# Reshaping a nanobody against a hemerythrin-like protein

The target was a hemerythrin-like metal-binding protein from Rhodopseudomonas, or possibly one domain of it. The site was a helical surface where alanines and larger hydrophobic residues lay among charged side chains.

Target sequence: MTIVWKASYEIDNGIVDADHKAIIAGINEIRGLLDQEITSAKLIETIRELRALALAHFGREEQLQELLFFANQETHHLEHVQLIAELDQVIDGLSTIADTLPSAARFRLKGFFHRWILGHILTSDLEMQPYLSGAKSPTEGSEV

Starting nanobody: EVQLVESGGGLVQAGGSLRLSCVASGITFDTLLMAWYRQPPGNERDWVATIGRTWTVLADSVKGRFTVSRDNAKNTLYLQMNSLEPEDTATYYCWDIVRDIWGQGTLVTVSS

The predicted pose of the binder on its target:
Amino acid sequence: MTIVWKASYEIDNGIVDADHKAIIAGINEIRGLLDQEITSAKLIETIRELRALALAHFGREEQLQELLFFANQETHHLEHVQLIAELDQVIDGLSTIADTLPSAARFRLKGFFHRWILGHILTSDLEMQPYLSGAKSPTEGSEV
Amino acid sequence: EVQLVESGGGLVQAGGSLRLSCVASGITFDTLLMAWYRQPPGNERDWVATIGRTWTVLADSVKGRFTVSRDNAKNTLYLQMNSLEPEDTATYYCWDIVRDIWGQGTLVTVSS
Repeated sequence: MTIVWKASYEIDNGIVDADHKAIIAGINEIRGLLDQEITSAKLIETIRELRALALAHFGREEQLQELLFFANQETHHLEHVQLIAELDQVIDGLSTIADTLPSAARFRLKGFFHRWILGHILTSDLEMQPYLSGAKSPTEGSEV
Repeated sequence: EVQLVESGGGLVQAGGSLRLSCVASGITFDTLLMAWYRQPPGNERDWVATIGRTWTVLADSVKGRFTVSRDNAKNTLYLQMNSLEPEDTATYYCWDIVRDIWGQGTLVTVSS
């Protein structure tokens, strides 16, 4: 049930992959919380942390995509917007629950978070690999 | 101005231990998403660890040897480094992931 990092997910062996590993760890934390009785408030707190991490990562990824002239920039941006909106919808729904989550809701949310990470971060982002295959050299164009 | 200041670096023999600190100054921010990176001499920055409020993740190369913790009352992030190896020699940086703020770094040299 825990999402495990695989070599097939590698994109840059750098900040993008580190962000993805951190997001996976956050998802696994949330899914672990959903295996037990949990208040909506505690769960919302953890999902908001994932949201902040994901939003910061999407910003870095979009900056990189712009520098690389990545062909699917606009599509990925729309996917990022949708992914954040989905987290907001979950938070909003959880905000209407005063106490612990029912077991059926916990089960559905585990499925949601699994699909959330797989649908873009571990799948669509692999489209960036060809743009980065020769990008391991330091750039001399960085000003400090 | 918001700043991150690392400390605790130095020279240590292989097999030894060090604890690095990263103190946020000028703010009483919620600094829940922080990371450690390191830059070995002549190499790119490598990810070491990321820490949220209730979870951590470590790079495979340091699992079992390093731990990350935080003291939110002091706005301080810690990196406990045990069983140090010469390959751990690097300048270590902390990073506020959300605010995109880096510290100036602290040098760790592990001698054989």

Every structure and outcome here came from computer prediction, and none from an experiment. Numbering runs sequentially along each chain, not by an antibody scheme, and every swap was in the binder.

Initially, the binder's CDR2 loop laid Trp55 across the target's Ala22, Ala25 and Gly26. CDR1 contributed Leu33, CDR3 reached target Arg60, and framework residues Tyr37 and Trp47 covered target Ile15, Ala18 and Lys21.

## G52E/R53P/V57A/V98Q

In CDR2, Gly52 had grazed target Glu49, Arg53 had formed a salt bridge with target Glu45, and Val57 had rested on target Ala22 and Ala25. CDR3's Val98 had met target Ala52. Swapping all four brought a large predicted loss. No reliable pose emerged, and no single swap could be blamed.

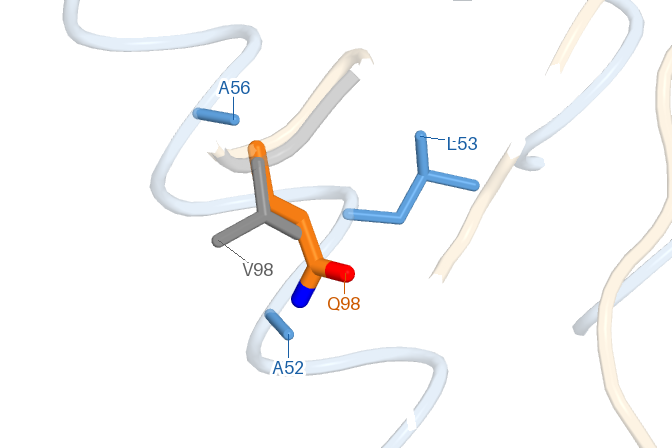
V98Q is overlaid on the earlier pose near target Ala52, Leu53 and Ala56, with the old side chain gray, the new one orange and target residues blue. The close-ups each come from a single predicted structure, whose polar contacts are dashed; some don't hold up in repeat predictions, and the text doesn't count them.

## L32I/L33R/T54V/W55F

CDR1's Leu32 had lacked a steady partner, while Leu33 had lain against target Glu49, Ala52 and Leu53. Thr54 and Trp55 had hydrogen-bonded to target Glu29 and Glu49, respectively. This design ranked far below the start and could not be placed with confidence. Removing two hydrogen-bonding groups and putting a charge on a partly hydrophobic patch may both have hurt.

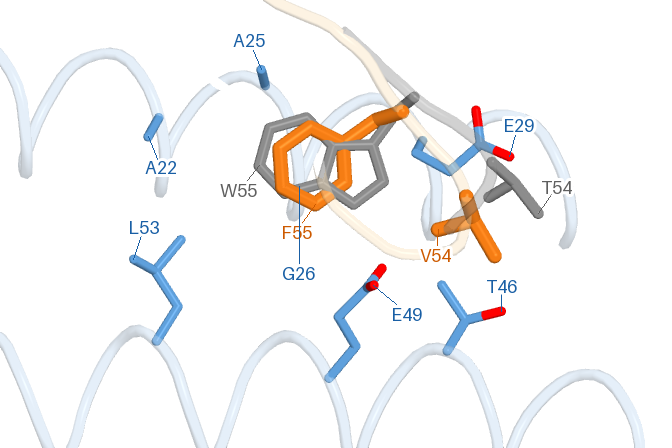
W55F and T54V are overlaid on the earlier pose near target Ala25, Glu29 and Glu49.

## L32Y/T50W/G52K/T54H

Larger residues replaced the unengaged Leu32 along with Thr50, Gly52 and Thr54, which had met target Ala22, Glu49 and Glu29 in turn. Computed binding went down sharply from the start. The pose became uncertain, perhaps because CDR2 had too little room for the added bulk.

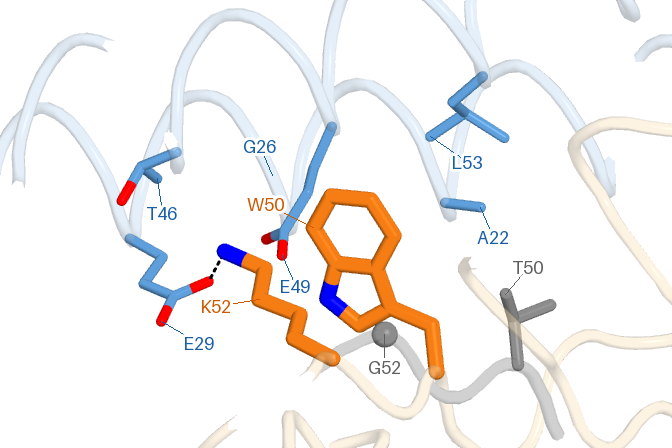
T50W and G52K appear with target Ala22, Glu29 and Glu49.

## G52K/W55I

Gly52 had sat just within reach of target Glu49, and Trp55 had spanned target Ala22 to Glu29 and reached Leu53. The calculation strongly disfavored the pair against the start, giving no dependable pose. Isoleucine probably could not replace the broad indole ring, although lysine may also have crowded the loop.

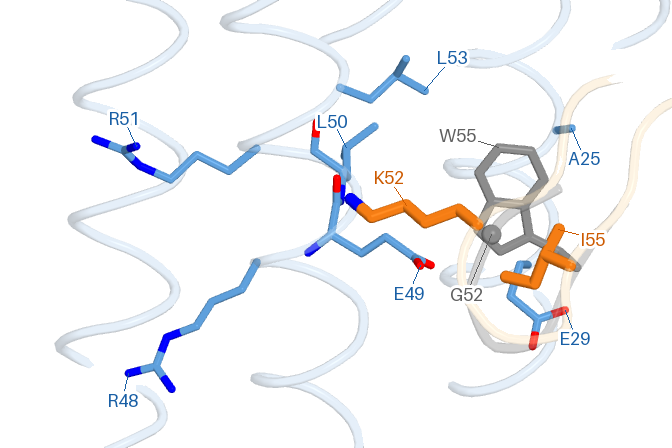
W55I and G52K are overlaid on the earlier pose near target Ala25, Glu49 and Leu53.

## T54S

Thr54 had hydrogen-bonded to target Glu29, and serine kept its hydroxyl while dropping a methyl group. The result was a predicted gain, making this the best design so far. Ser54 retained the bond, Val57 picked up target Lys21, and Arg53 stopped packing against target Glu49. The smaller side chain may have let CDR2 settle more comfortably.

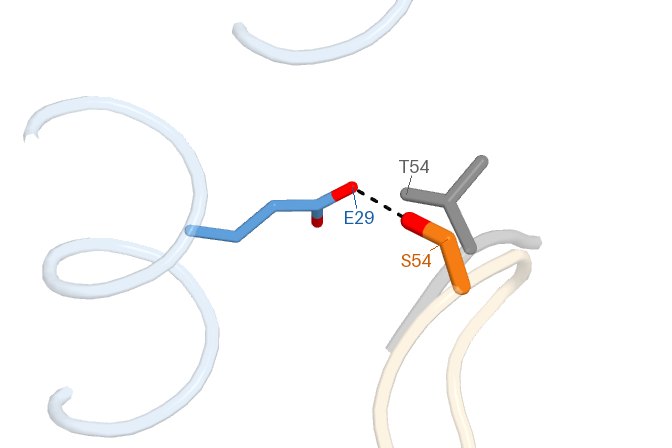
T54S appears beside target Glu29.

## L33H/R53Y/S54N/V98L

Leu33 and Val98 had shared target Ala52, Arg53 had paired with target Glu45, and Ser54 had bonded to target Glu29. The design ranked far lower than T54S alone. With no trustworthy pose, there were no new contacts to explain why.

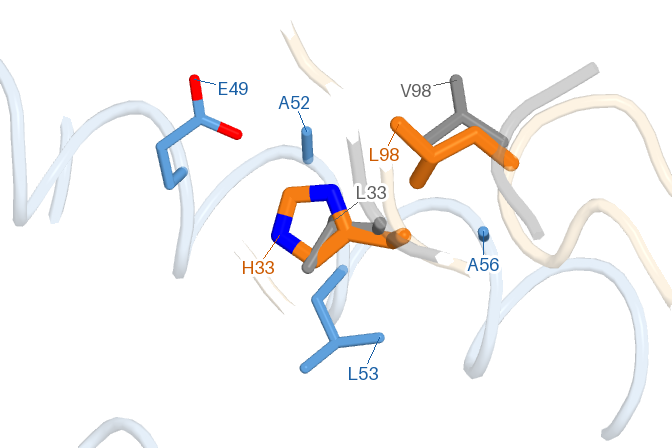
L33H and V98L appear with target Glu49, Ala52, Leu53 and Ala56.

## G52W/R53K/S54A/D100Y

Gly52, Arg53 and Ser54 had faced the target's Glu49, Glu45 and Glu29, whereas CDR3's Asp100 had made no lasting contact. These swaps were predicted to destabilize the complex greatly, and the placement was unresolved. Tryptophan's bulk and the missing serine hydroxyl were plausible causes.

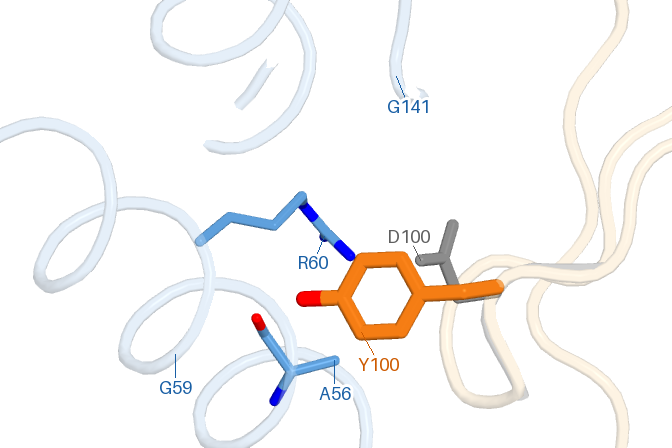
D100Y is overlaid on the earlier pose near target Ala56, Gly59 and Arg60.

## L33I/G52S

Leu33 had covered target Glu49, Ala52 and Leu53, while Gly52 had only brushed that glutamate. Computed binding went up, and both swaps joined T54S in the best design so far.

Ile33 kept target Ala52 and Leu53, and Ser52 hydrogen-bonded to target Glu49. Ser54 left target Glu29 for Thr46 and Glu49. Trp55 gave up its bond to target Glu49 and its packing against Ala22, while Tyr37 gained contact with target Ile15. Small hydroxyl groups gathering around the carboxylate may have driven the gain, but neither swap was tested alone.

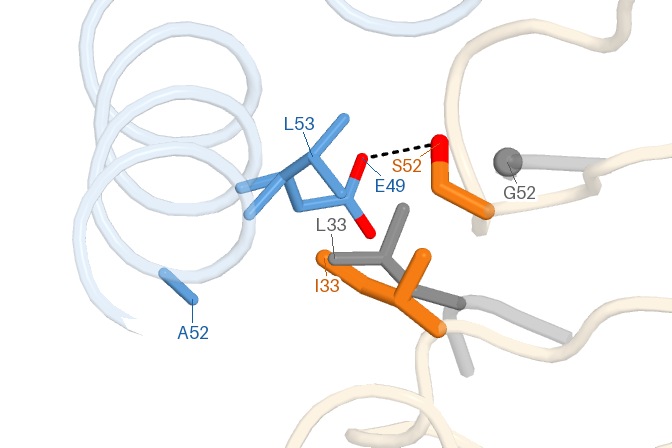
L33I and G52S appear with target Glu49, Ala52 and Leu53.

## I33F/R53P/S54T/W55I

Ile33 had touched target Ala52 and Leu53, and both Arg53 and Ser54 had made backbone hydrogen bonds with target Glu49. Trp55 had bonded to the backbone of target Ala22 while covering Ala25, Gly26 and Leu50. A large predicted loss followed, with no credible pose. Proline lacks a backbone NH and isoleucine lacks the indole NH, so the hydrogen-bond network may have come apart.

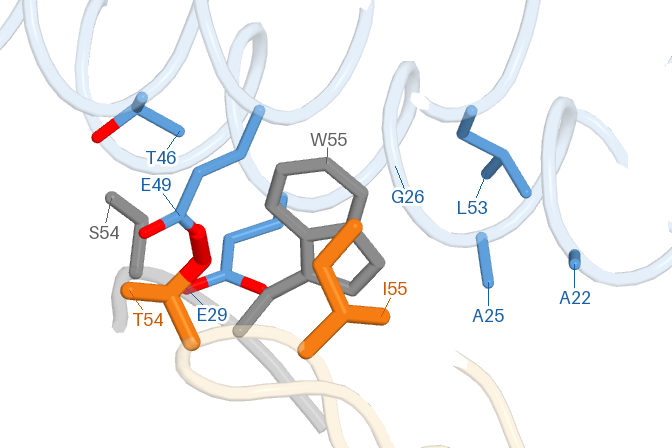
W55I and S54T appear with target Ala22, Gly26, Thr46 and Glu49.

## S52D

Aspartate replaced the serine that had hydrogen-bonded to target Glu49. This one swap was strongly disfavored by the calculation, which no longer settled on a pose. The likely reason was that a hydrogen-bond donor had become a negative charge next to another carboxylate.

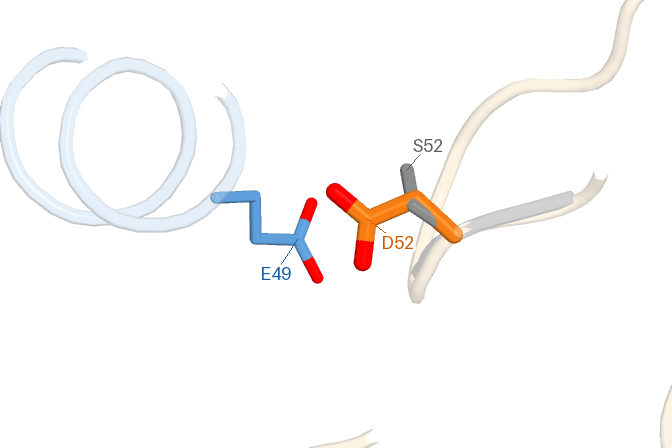
S52D is overlaid on the earlier pose beside target Glu49.

## S52A/S54L

Both serines had bonded to target Glu49, and Ser54 also to target Thr46. The design ranked lower than the best design so far. The binder's Ala52 now leaned on target Glu49 and its Leu54 on target Thr46, but the hydrogen bonds were gone. Nonpolar contact seemed a poor substitute on this polar patch.

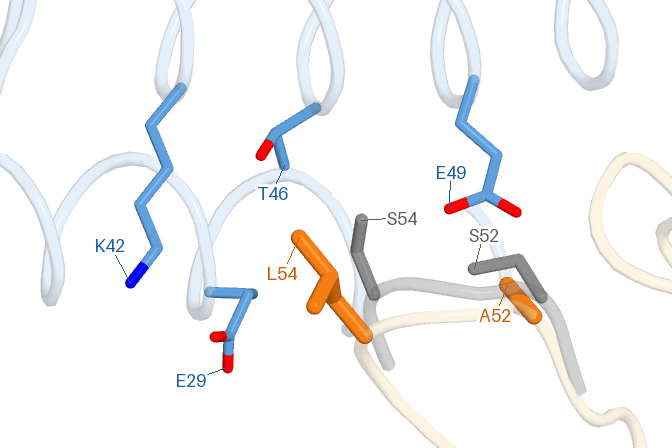
S54L and S52A appear with target Glu29, Lys42, Thr46 and Glu49.

## L32K/I97V

Leu32 had held no regular contact, while CDR3's Ile97 had touched target Leu53 and made a backbone hydrogen bond with target Arg60. Computed binding was essentially unchanged, and the pair was not kept. Lys32 found no partner, and Val97 retained only the backbone bond, suggesting that the lost packing mattered little.

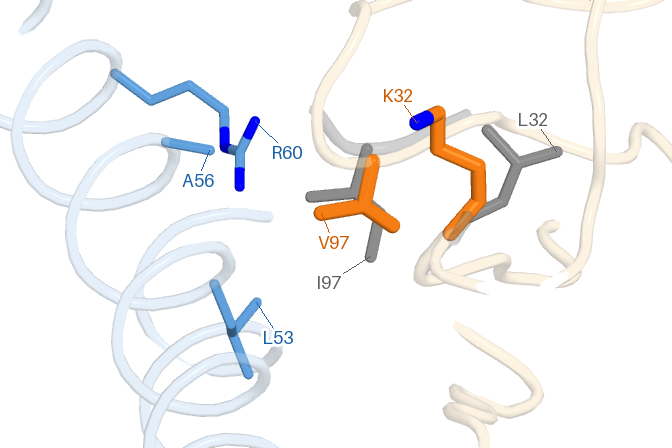
I97V and L32K appear with target Leu53, Ala56 and Arg60.

## T56H/W95Q

CDR2's Thr56 had skimmed target Ala25, and CDR3's Trp95 had rested against target Ile15 and Arg60. The design ranked about level with the best design so far, which stayed in place. His56 remained marginal, and Gln95 made no steady contact. The contacts did not explain why losing the ring cost so little.

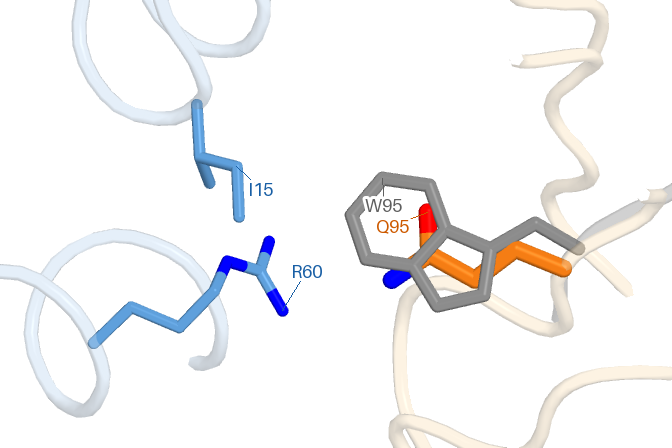
W95Q appears with target Ile15 and Arg60.

## S54R/V57T/I97V/V98I

Ser54 had bonded to target Thr46 and Glu49, and Val57 had covered target Ala22 and Ala25. Ile97 had met target Leu53 and Arg60, with Val98 grazing target Ala52 and Ala56. Computed binding fell steeply, leaving no reliable pose. Arginine may have been too long for the serine's niche, and threonine too polar for the alanines.

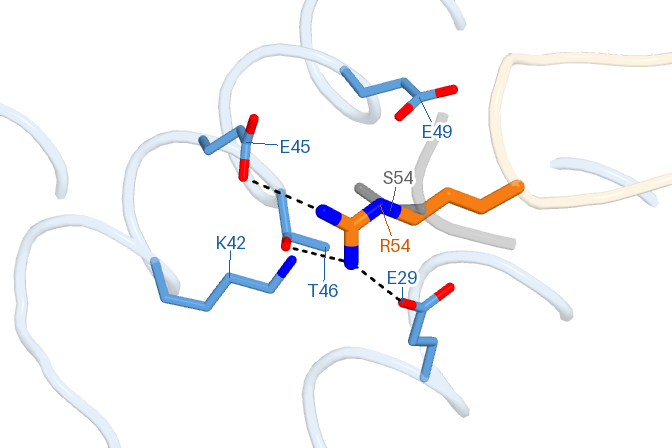
S54R appears with target Glu29, Glu45, Thr46 and Glu49.

## T56S

Thr56, which had only just reached target Ala25, lost its methyl group. The calculation showed no real preference, so threonine stayed. Ser56 made the same glancing contact, as might be expected at the edge of an interface.

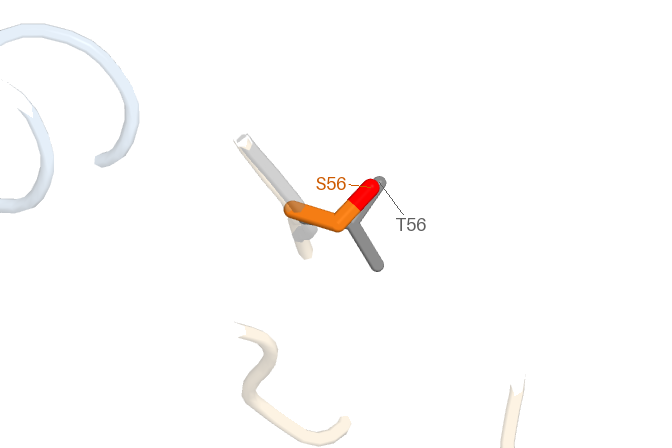
T56S is shown with no target residue close enough to draw.

## L32I/I33L/S52A/T56S

Leu32 had been unengaged, Ile33 had met target Ala52 and Leu53, Ser52 had bonded to target Glu49, and Thr56 had brushed target Ala25. Together, the swaps were predicted to destabilize the complex.

Ile32 reached target Glu49, and positions 33 and 56 kept their partners, but position 52 lost its hydrogen bond. Ser54 also lost its packing against target Thr46, and Trp55 its hold on target Leu50 and the Ala22 backbone. CDR2 as a whole may have loosened.

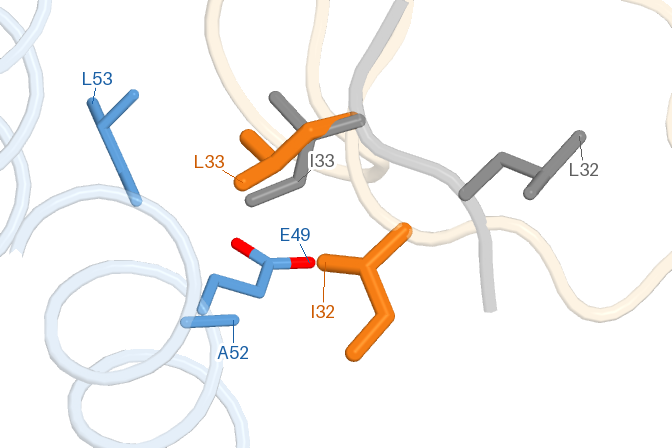
I33L and L32I appear with target Glu49, Ala52 and Leu53.

## S52P/V98I

Ser52 had donated a hydrogen bond to target Glu49, and Val98 had lightly touched target Ala52 and Ala56. There was no clear predicted gain or loss, and neither swap was carried forward. Pro52 scarcely reached the glutamate, while Ile98 took over from Ile33 against target Ala52. Proline's rigidity or the new packing may have offset the missing bond.

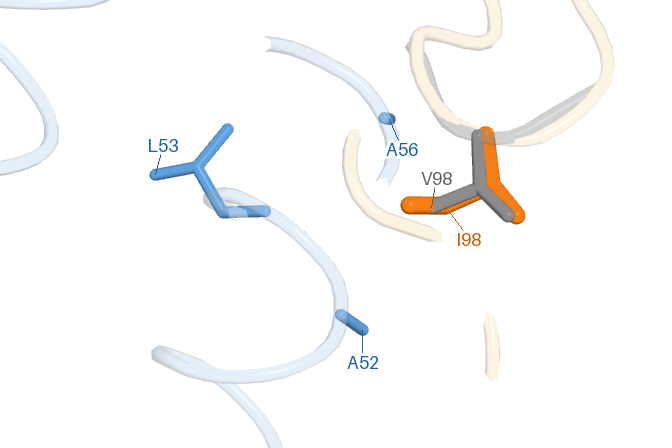
V98I appears with target Ala52, Leu53 and Ala56.

## R53N/L58Y/I97V/D100E

Arg53 had met target Glu49 through packing and a backbone bond, and Ile97 had contacted target Leu53 and Arg60. Neither CDR2's Leu58 nor CDR3's Asp100 had found a steady partner. The calculation favored this design, and all four swaps were kept.

Asn53 and Val97 preserved their backbone bonds, and Tyr58 stayed unengaged. Glu100 now lay against target Arg60 and formed a salt bridge with it. Glutamate's extra methylene probably brought the charge within reach, a plausible source of the gain, although no design isolated it.

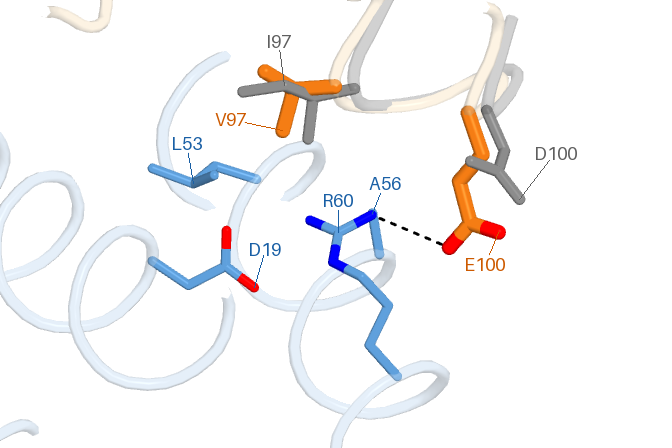
I97V and D100E appear with target Asp19, Leu53, Ala56 and Arg60.

## L33I/G52S/R53N/T54S/L58Y/I97V/D100E

These accumulated swaps made the best design overall, which ranked far higher than the start and had a confidently predicted interface.

Final nanobody: EVQLVESGGGLVQAGGSLRLSCVASGITFDTLIMAWYRQPPGNERDWVATISNSWTVYADSVKGRFTVSRDNAKNTLYLQMNSLEPEDTATYYCWDVVREIWGQGTLVTVSS

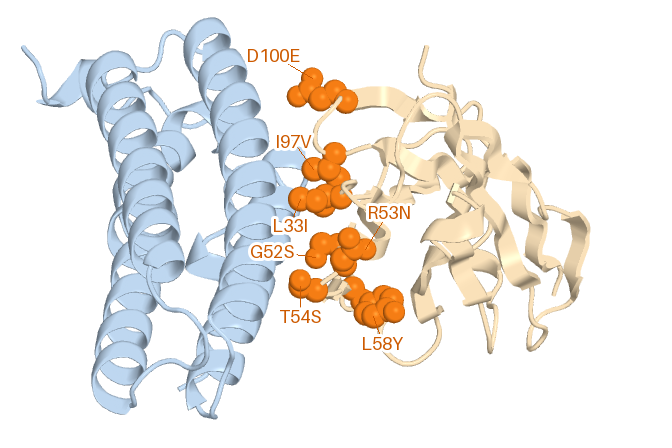
The whole final complex shows the target in pale blue and the binder in pale orange, with side chains that differ from the start as orange spheres.

The predictions favored small hydroxyl side chains at binder positions 52 and 54, facing target Glu49 and Thr46, although proline at 52 was tolerated alongside V98I. Position 53 kept its backbone bond with either arginine or asparagine. Trp55 supplied a broad aromatic surface over small target residues, and every design that replaced it, always with other swaps, ranked far lower.

Around that core, the favored design used Ile33 and Val98 on the target's Ala52 and Leu53 patch, Thr50 and Val57 near target Ala22, and the framework aromatics Tyr37 and Trp47. Target Arg60 received a backbone bond from position 97 and an acidic partner in Glu100. Binder positions 32, 56 and 95 appeared more forgiving.

The clearest thing to avoid was aspartate at binder position 52, beside target Glu49. The predictions also disfavored combinations that put bulky residues at 52 or 54, alanine at either, or proline at 53. On the whole, they favored a compact, hydrogen-bonding CDR2 with its tryptophan intact.